The target was an ANTAR domain-containing protein from Nocardioides, or possibly one domain of it: MAIINEKSAADLETVNTQLQRALDSRVVLEQAKGIVANAGEVNVRDAFVLLRHYARDHGRKLTDVAAEVVSRDLRSTTVLEHARARLS

The starting design was a 68-residue minibinder with three helices: SYIELFIEYQELAAMGGDEGDRRAEKLRKKAQKELRRLEEEGSPADAATIAATKELIKETTDFLEASN

This is the structural model for those sequences.
């Protein structure tokens, strides 16, 4: 009984930590989509495509690229210029 | 469960390349199965989970389309 309770508590802490991380990443991604959509005058769906293409072509994680857009370490114009080069 | 599917989606969103695409396709199928199970149960308490699962299916679809 006691061993089961201790393991269950540890398992819940792990899931809670994973869920918190997932929710934080989701918020950051949604924010980055808004920034790119506004800067490029495109809808949120197309902004997501631009972000994913940038991350994929640079071998970067999408969530890391999104975080850099939100923090302004990566300018939205850089993501947009990458997209224009691909279309050309 | 929905929570596990959501966490898995966030993990595959961090991936690049063709492996992320394969994982997203499998995840969408898992989410569709979970949605059918929840709708068959028909509990009003599951309404928010049903809506969230539908949104997850939409997001995995968008993820797969962005790979092209």
């Amino acid at each position: 009984m006691a061993i089961i309770n201790e393991k269950s508590a540890a398992d819940l802490e792990t899931v809670n930590t994973q869920l918190q991380r997932a929710l934080d990443s989701r918020v950051v991604l949604e924010q980055a989509k808004g920034i790119v959509a506004n800067a490029g005058e495109v809808n949120v769906r197309d902004a997501f495509v631009l972000l994913r293409h940038y991350a994929r072509d640079h071998g970067r994680k999408l969530t890391d690229v999104a975080a850099e857009v939100v923090s302004r370490d990566l300018r939205s114009t850089t993501v947009l210029e990458h997209a224009r080069a691909r279309l050309s | 469960s929905y929570i596990e599917l959501f966490i898995e989606y966030q993990e595959l969103a961090a991936m690049g390349g063709d492996e992320g695409d394969r994982r997203a396709e499998k995840l969408r199928k898992k989410a569709q199965k979970e949605l059918r199970r929840l709708e068959e149960e028909g509990s009003p308490a599951d309404a928010a989970t049903i809506a969230a699962t539908k949104e997850l299916i939409k997001e995995t679809t968008d993820f797969l389309e962005a790979s092209n």

The site on the target was mostly helical. It combined nonpolar residues, including L19, A22, L23, F48, V49 and L62, with many basic ones, including R26, R45, R52 and R56. A short loop carried G59, R60 and K61.

All structures and binding outcomes here were computed, and none was measured. Each step mutated the best design so far, called the reference, and was compared with it. Mutations always refer to the binder.

## Step 1: A14→L/E55→D/F63→N

The predicted effect of A14→L/E55→D/F63→N on binding was unfavorable. Neither the starting design nor this variant could be placed reliably on the target, so there were no contacts to explain the difference. The starting design remained the reference.

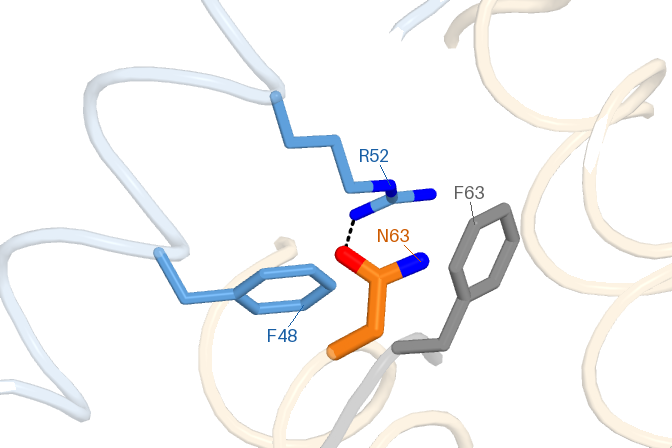
F63→N is shown near target F48 and R52, with the old side chain in gray, the new one in orange and target residues in blue. Only one of the repeated predictions is pictured each time, with dashes for its possible hydrogen bonds; some don't hold up in repeat predictions, and the text doesn't count them.

## Step 2: A13→L

A13→L was classed as affinity-enhancing in the prediction. The binder now had a defined pose, with L13 in helix 1 resting against target L62 and their backbones hydrogen bonded. The larger nonpolar side chain probably helped seat the helix where the backbones could pair. This became the reference.

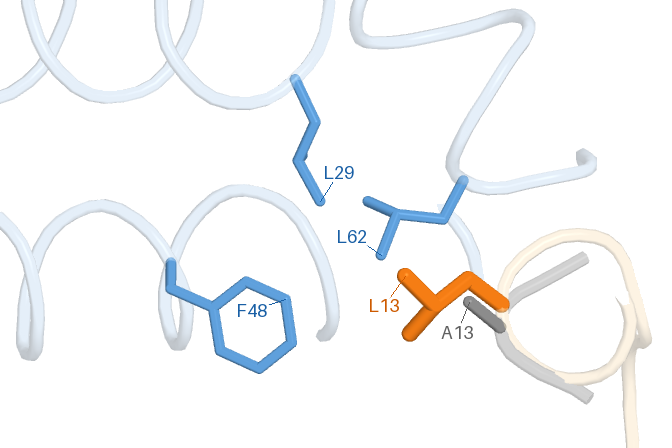
A13→L is shown with target L29, F48 and L62.

## Step 3: G16→T

With G16→T, predicted binding came out far stronger than for the reference. The glycine, in the loop after helix 1, had made no lasting contact, whereas threonine lay against target R60 and K61. Elsewhere, binder D18 gained a salt bridge to target R56, although binder E59 came near the like charge of target E30. Threonine may have both added contact surface and restrained the loop. It was kept.

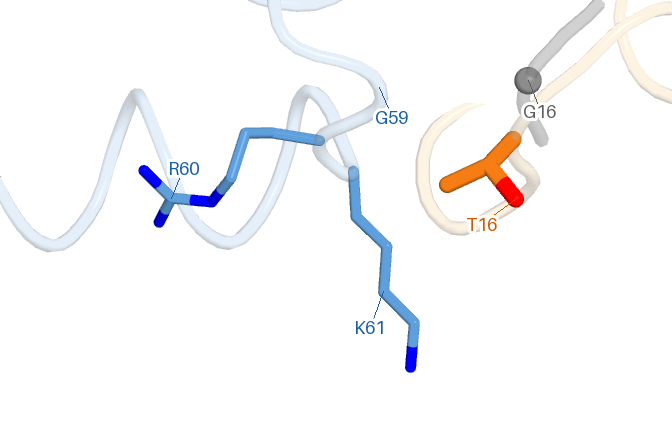
G16→T is shown beside target G59, R60 and K61.

## Step 4: L13→W/A14→W/D62→L

The computed effect of L13→W/A14→W/D62→L was strongly unfavorable, and the binder lost its defined pose. In the reference, L13 had made backbone hydrogen bonds to target L62 and T63, A14 had grazed target K61 and T63, and binder D62 had formed a salt bridge with target R45. Crowding by the tryptophans or loss of the charge pair could have been responsible.

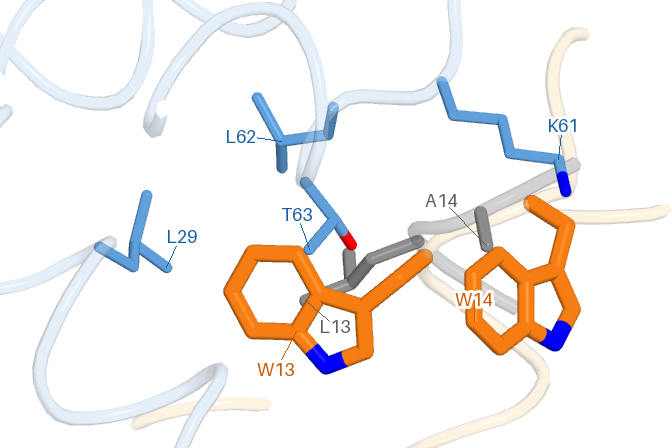
L13→W and A14→W are shown with target L29, K61, L62 and T63.

## Step 5: A66→Y

A66→Y was predicted to reduce affinity. In the binder's tail, alanine had sat against target V49 and R52, with a backbone hydrogen bond to H53. Tyrosine kept the V49 and H53 contacts but traded packing on R52 for a backbone hydrogen bond. The ring may have fitted less snugly, and it was not kept.

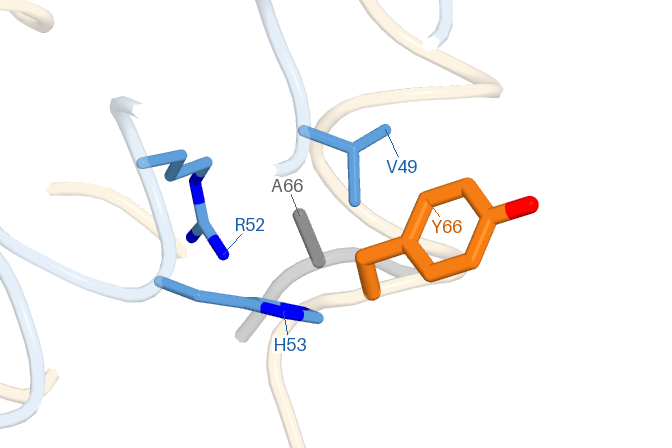
A66→Y is shown with target V49, R52 and H53.

## Step 6: L35→I/A45→E/F63→Y

With L35→I/A45→E/F63→Y, modelled binding came out stronger. Binder positions 35 and 45 had no persistent target contact before or after. In helix 3, Y63 preserved the phenylalanine's packing against target F48 and R52 and added a hydrogen bond to R52. Binder Q10 also gained a hydrogen bond to target R26, and binder E59 was no longer close to target E30.

Tyrosine, an aromatic ring with a polar tip, seemed the likeliest contributor, but it was not tested alone. All three mutations were carried forward.

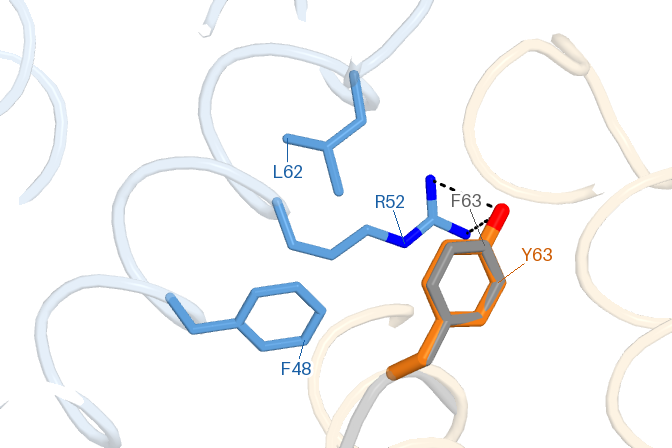
F63→Y is shown with target F48, R52 and L62.

## Step 7: A14→N/E40→A/D62→A

A14→N/E40→A/D62→A had a strongly unfavorable effect on predicted binding. N14 gained packing and a hydrogen bond with target T63, while binder position 40 stayed out of the interface. Binder A62 still touched target R45 and F48 but could not form the aspartate's salt bridge to R45. Binder Q10 also lost its bond to target R26, and binder E59 again approached target E30. The missing salt bridge was a plausible cause of much of the drop.

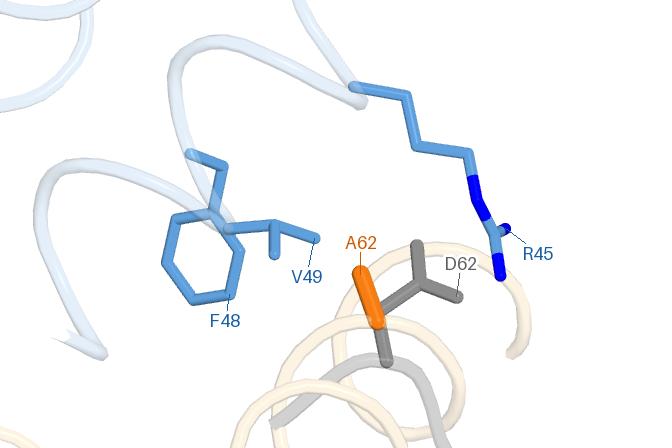
D62→A is shown with target R45, F48 and V49.

## Step 8: A14→N

On its own, A14→N was classed as affinity-reducing in the prediction. Asparagine formed a hydrogen bond to target T63, but neighboring binder L13 lost its backbone bond to that same residue, apparently a poor trade. The setback was smaller than in step 7, suggesting that the other mutations there had added to the damage.

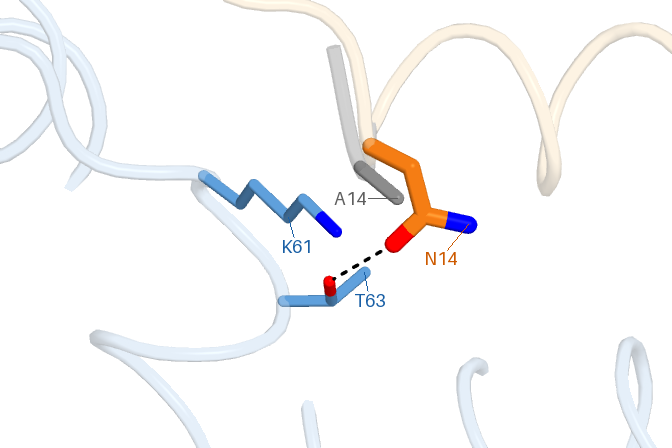
A14→N is shown beside target K61 and T63.

## Step 9: T49→L

With T49→L, predicted binding came out about equal to the reference. Neither side chain at this helix 3 position engaged the target, so the extra nonpolar surface presumably had little to offer. The step 6 design stayed in place.

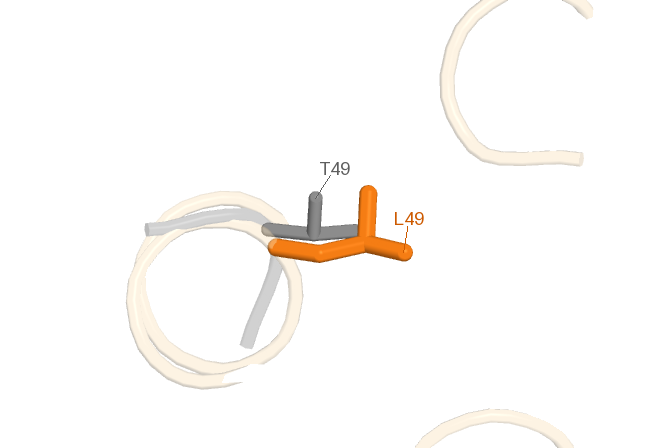
T49→L is shown with no target residue close enough to draw.

## Step 10: E11→Q/E59→I/A66→S

The modelled effect of E11→Q/E59→I/A66→S on binding was unfavorable. Binder position 11 only brushed target Q18 in either form, but I59 gave up the glutamate's salt bridge to target R26. S66 stayed against target V49 and made hydrogen bonds to R52 and H53, and binder Y63 gained a backbone bond to target R52.

Against those gains, binder Q10 and S67 lost hydrogen bonds to target R26 and R56, respectively, and binder D62 came away from target F48. Losing the polar contacts to R26 may have outweighed the new bonds.

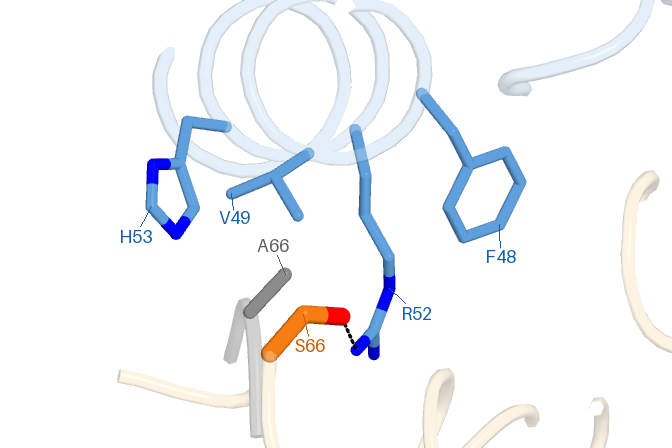
A66→S is shown with target F48, V49, R52 and H53.

## Step 11: G17→S/T49→L/E65→K

G17→S/T49→L/E65→K was computed to be affinity-reducing. In the binder's first loop, S17 gained a hydrogen bond to target R52 and leaned on R56, while binder A14 settled against target T63. However, binder T16 lost its packing on target R60 and K61, as did binder D62 on target R45. K65 lost the glutamate's faint contact with R45, and L49 again made none.

Since T49→L alone had been neutral, a rearranged loop or a new positive charge near a basic surface seemed the more likely explanation.

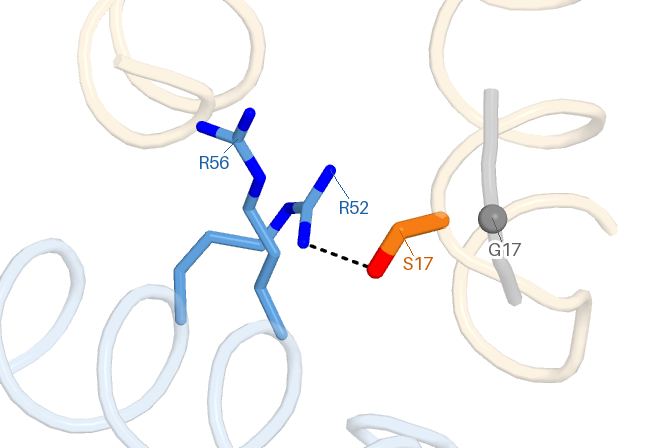
G17→S is shown with target R52 and R56.

## Step 12: F6→L/I7→Y/Q10→E

With F6→L/I7→Y/Q10→E, predicted binding came out far weaker, and no reliable pose remained. These residues had formed one face of helix 1. F6 had covered target L19, A22, L23 and R26, I7 had met target Q18 and L19, and Q10 had touched target A22 and hydrogen bonded to R26. Reshaping the whole face probably spoiled its fit, though no single mutation could be blamed.

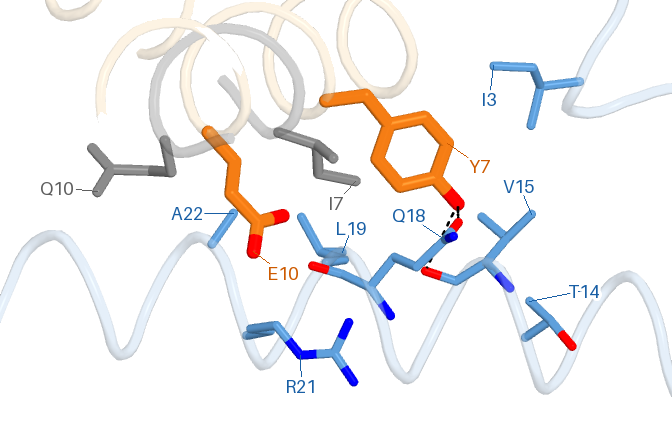
Q10→E and I7→Y are shown with target residues including V15, Q18, L19 and A22.

## Step 13: Q10→M/A14→S/T16→G

Q10→M/A14→S/T16→G had essentially no net effect on predicted binding. M10 lost the hydrogen bond to target R26 but lay along A22, S25 and R26. S14 packed against target T63, and binder Y63 reached target L62, while G16 kept only a glancing contact with target K61.

Given the large gain in step 3, removing the threonine cost surprisingly little. The new packing may have compensated, or T16 may have mattered less by this stage. The reference was unchanged.

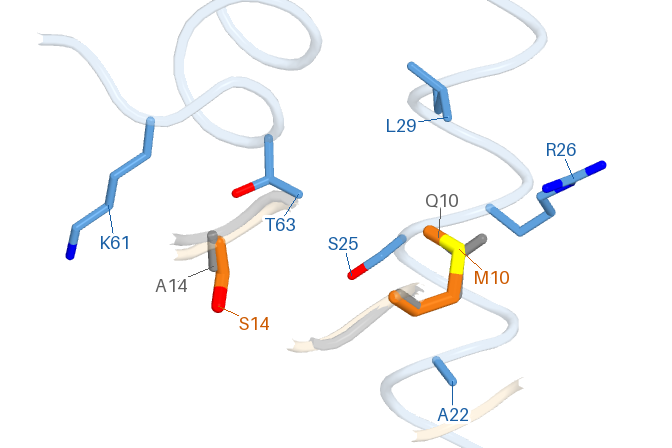
Q10→M and A14→S are shown with target A22, S25, R26, L29, K61 and T63.

## Step 14: E11→R/A14→L/E59→F

The prediction classed E11→R/A14→L/E59→F as strongly affinity-reducing, with no dependable placement on the target. Binder E11 and A14 had made only slight contacts, but E59 had paired with target R26. Removing two acids and adding an arginine likely suited this basic site poorly, and extra bulk beside binder L13 may also have hurt.

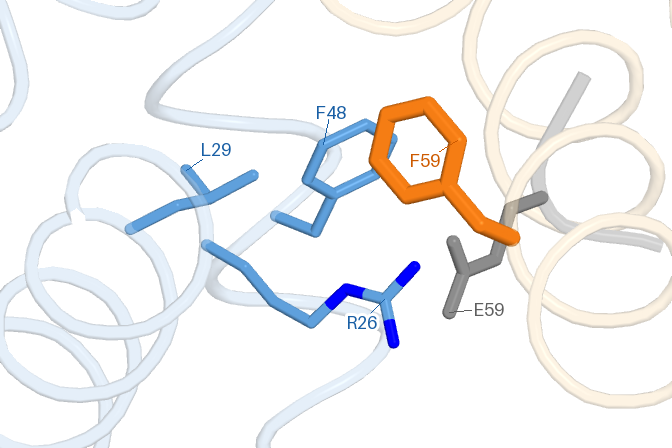
E59→F is shown with target R26, L29 and F48.

## Step 15: E25→Q

With E25→Q, computed binding came out about the same. This helix 2 position had no stable contact with the target in either form, which suggested that not every acid on the binder mattered. The mutation was not kept.

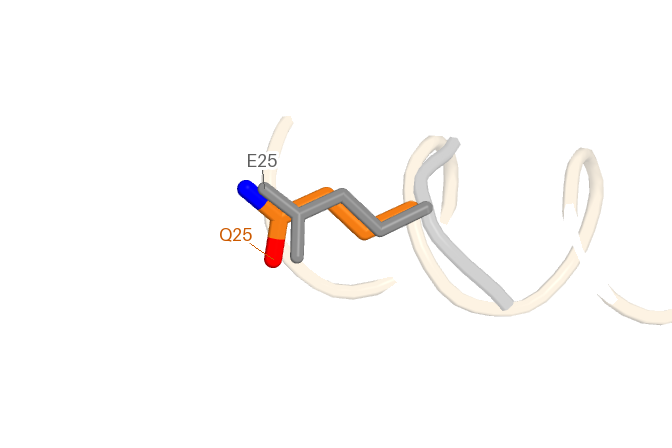
E25→Q is shown with no target residue within drawing distance.

## Step 16: A52→I

The predicted effect of A52→I on binding was roughly nil. Neither residue at this helix 3 position held a target contact. Binder Y63 gained packing against target L62, but that brought no clear benefit, and the reference stood.

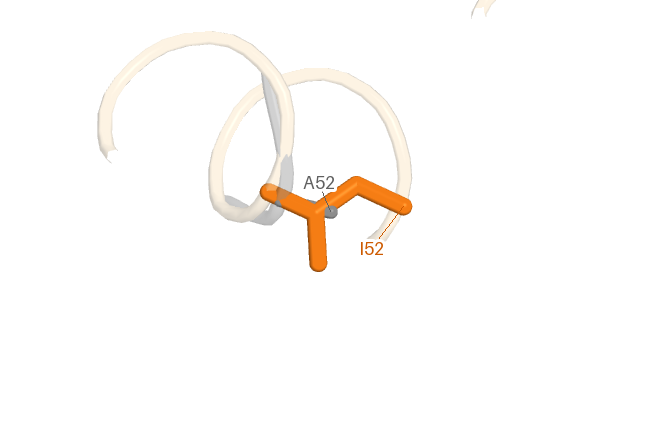
A52→I is shown without target residues, as none lay near enough.

## Step 17: I7→V/Q10→E/E65→H

I7→V/Q10→E/E65→H was modelled as affinity-reducing. V7 still met target Q18 and L19, and E10 kept its packing while turning the hydrogen bond with target R26 into a salt bridge. However, binder I3 lost contact with target L19, and H65 lacked the glutamate's light touch on target R45. Thinner nonpolar packing may have outweighed the new charge pair, although the contacts did not settle the cause.

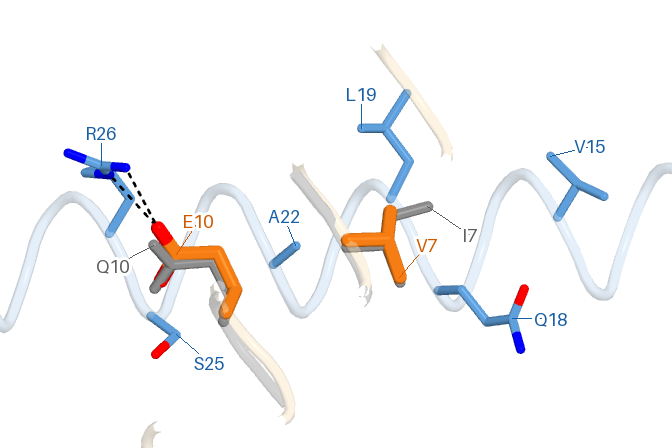
Q10→E and I7→V are shown with target V15, Q18, L19, A22, S25 and R26.

## Step 18: Y9→N/M15→E/A66→K

With Y9→N/M15→E/A66→K, predicted binding came out stronger than for the reference. The new side chains themselves hardly touched the target. N9 kept a slight contact with target R26 and lost one with F48. E15 skimmed target R60 as well as K61, and K66 left target V49 and R52 to graze R56.

Elsewhere, binder Q10 gained a hydrogen bond to target S25, and binder K58 and E59 packed against target R45 and F48, respectively. Binder I3 lost its contact with target L19, and binder S67 its bonds to target R52 and R56. The benefit may have come from this reseating, or from placing an acid near the basic loop. All three mutations were kept.

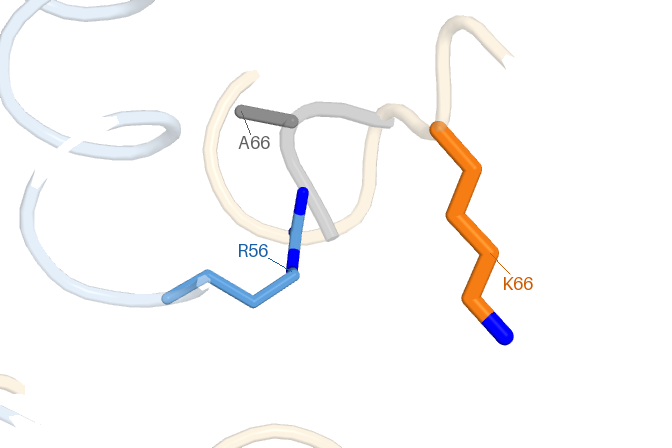
A66→K is shown near target R56, with the old binder laid onto the new pose.

## Step 19: L13→E/E59→A/E65→M

The computed effect of L13→E/E59→A/E65→M on binding was strongly unfavorable, leaving no trustworthy pose. L13 had paired its backbone with target L62 and T63, E59 had engaged target R26 and F48, and E65 had made a backbone hydrogen bond to target R56. Putting a charge beside nonpolar target L62 and removing the R26 salt bridge were both plausible causes.

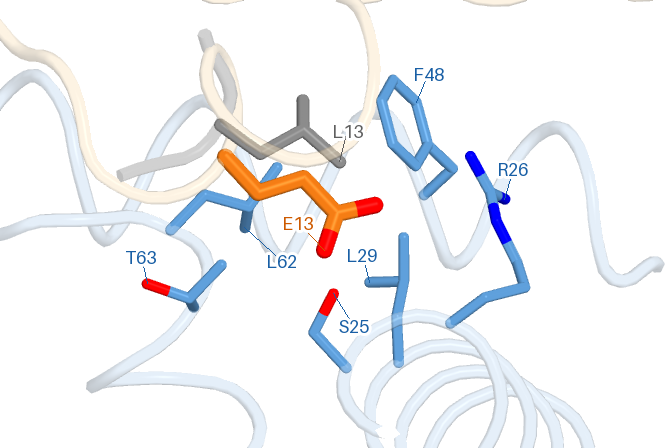
L13→E is shown with target S25, R26, L29, F48, L62 and T63, with the variant laid onto the earlier design's pose.

## The final design

The best design came from step 18 and was predicted to bind far better than the start, with a confidently modelled interface. It carried Y9→N/A13→L/M15→E/G16→T/L35→I/A45→E/F63→Y/A66→K.

Its sequence was: SYIELFIENQELLAETGDEGDRRAEKLRKKAQKEIRRLEEEGSPEDAATIAATKELIKETTDYLEKSN

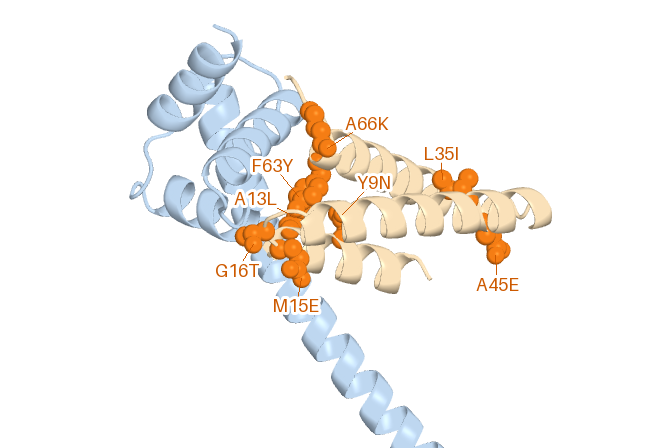
The final complex is shown with the target in pale blue, the binder in pale orange and side chains that differ from the start as orange spheres.

## What the predictions favored

On helix 1, the predictions favored nonpolar F6 and I7 against the patch around target L19, and leucine at 13, where the backbone paired with target L62 and T63. Binder position 10 suited glutamine, with methionine tolerated in one combination, while position 14 did best when small. Threonine at 16 helped beside target R60 and K61, though it was not indispensable.

On helix 3, they favored acids at 59 and 62, facing target R26 and R45, and an aromatic residue at 63 against target F48 and R52, with tyrosine adding hydrogen bonding.

The changes to avoid, judged mostly from combined mutations, were removing either acid, putting tryptophan or glutamate at binder position 13, crowding position 14 and reshaping the contact face of helix 1 all at once. Single mutations away from the interface did little, and a new hydrogen bond or salt bridge often failed to improve predicted binding when established contacts were lost alongside it.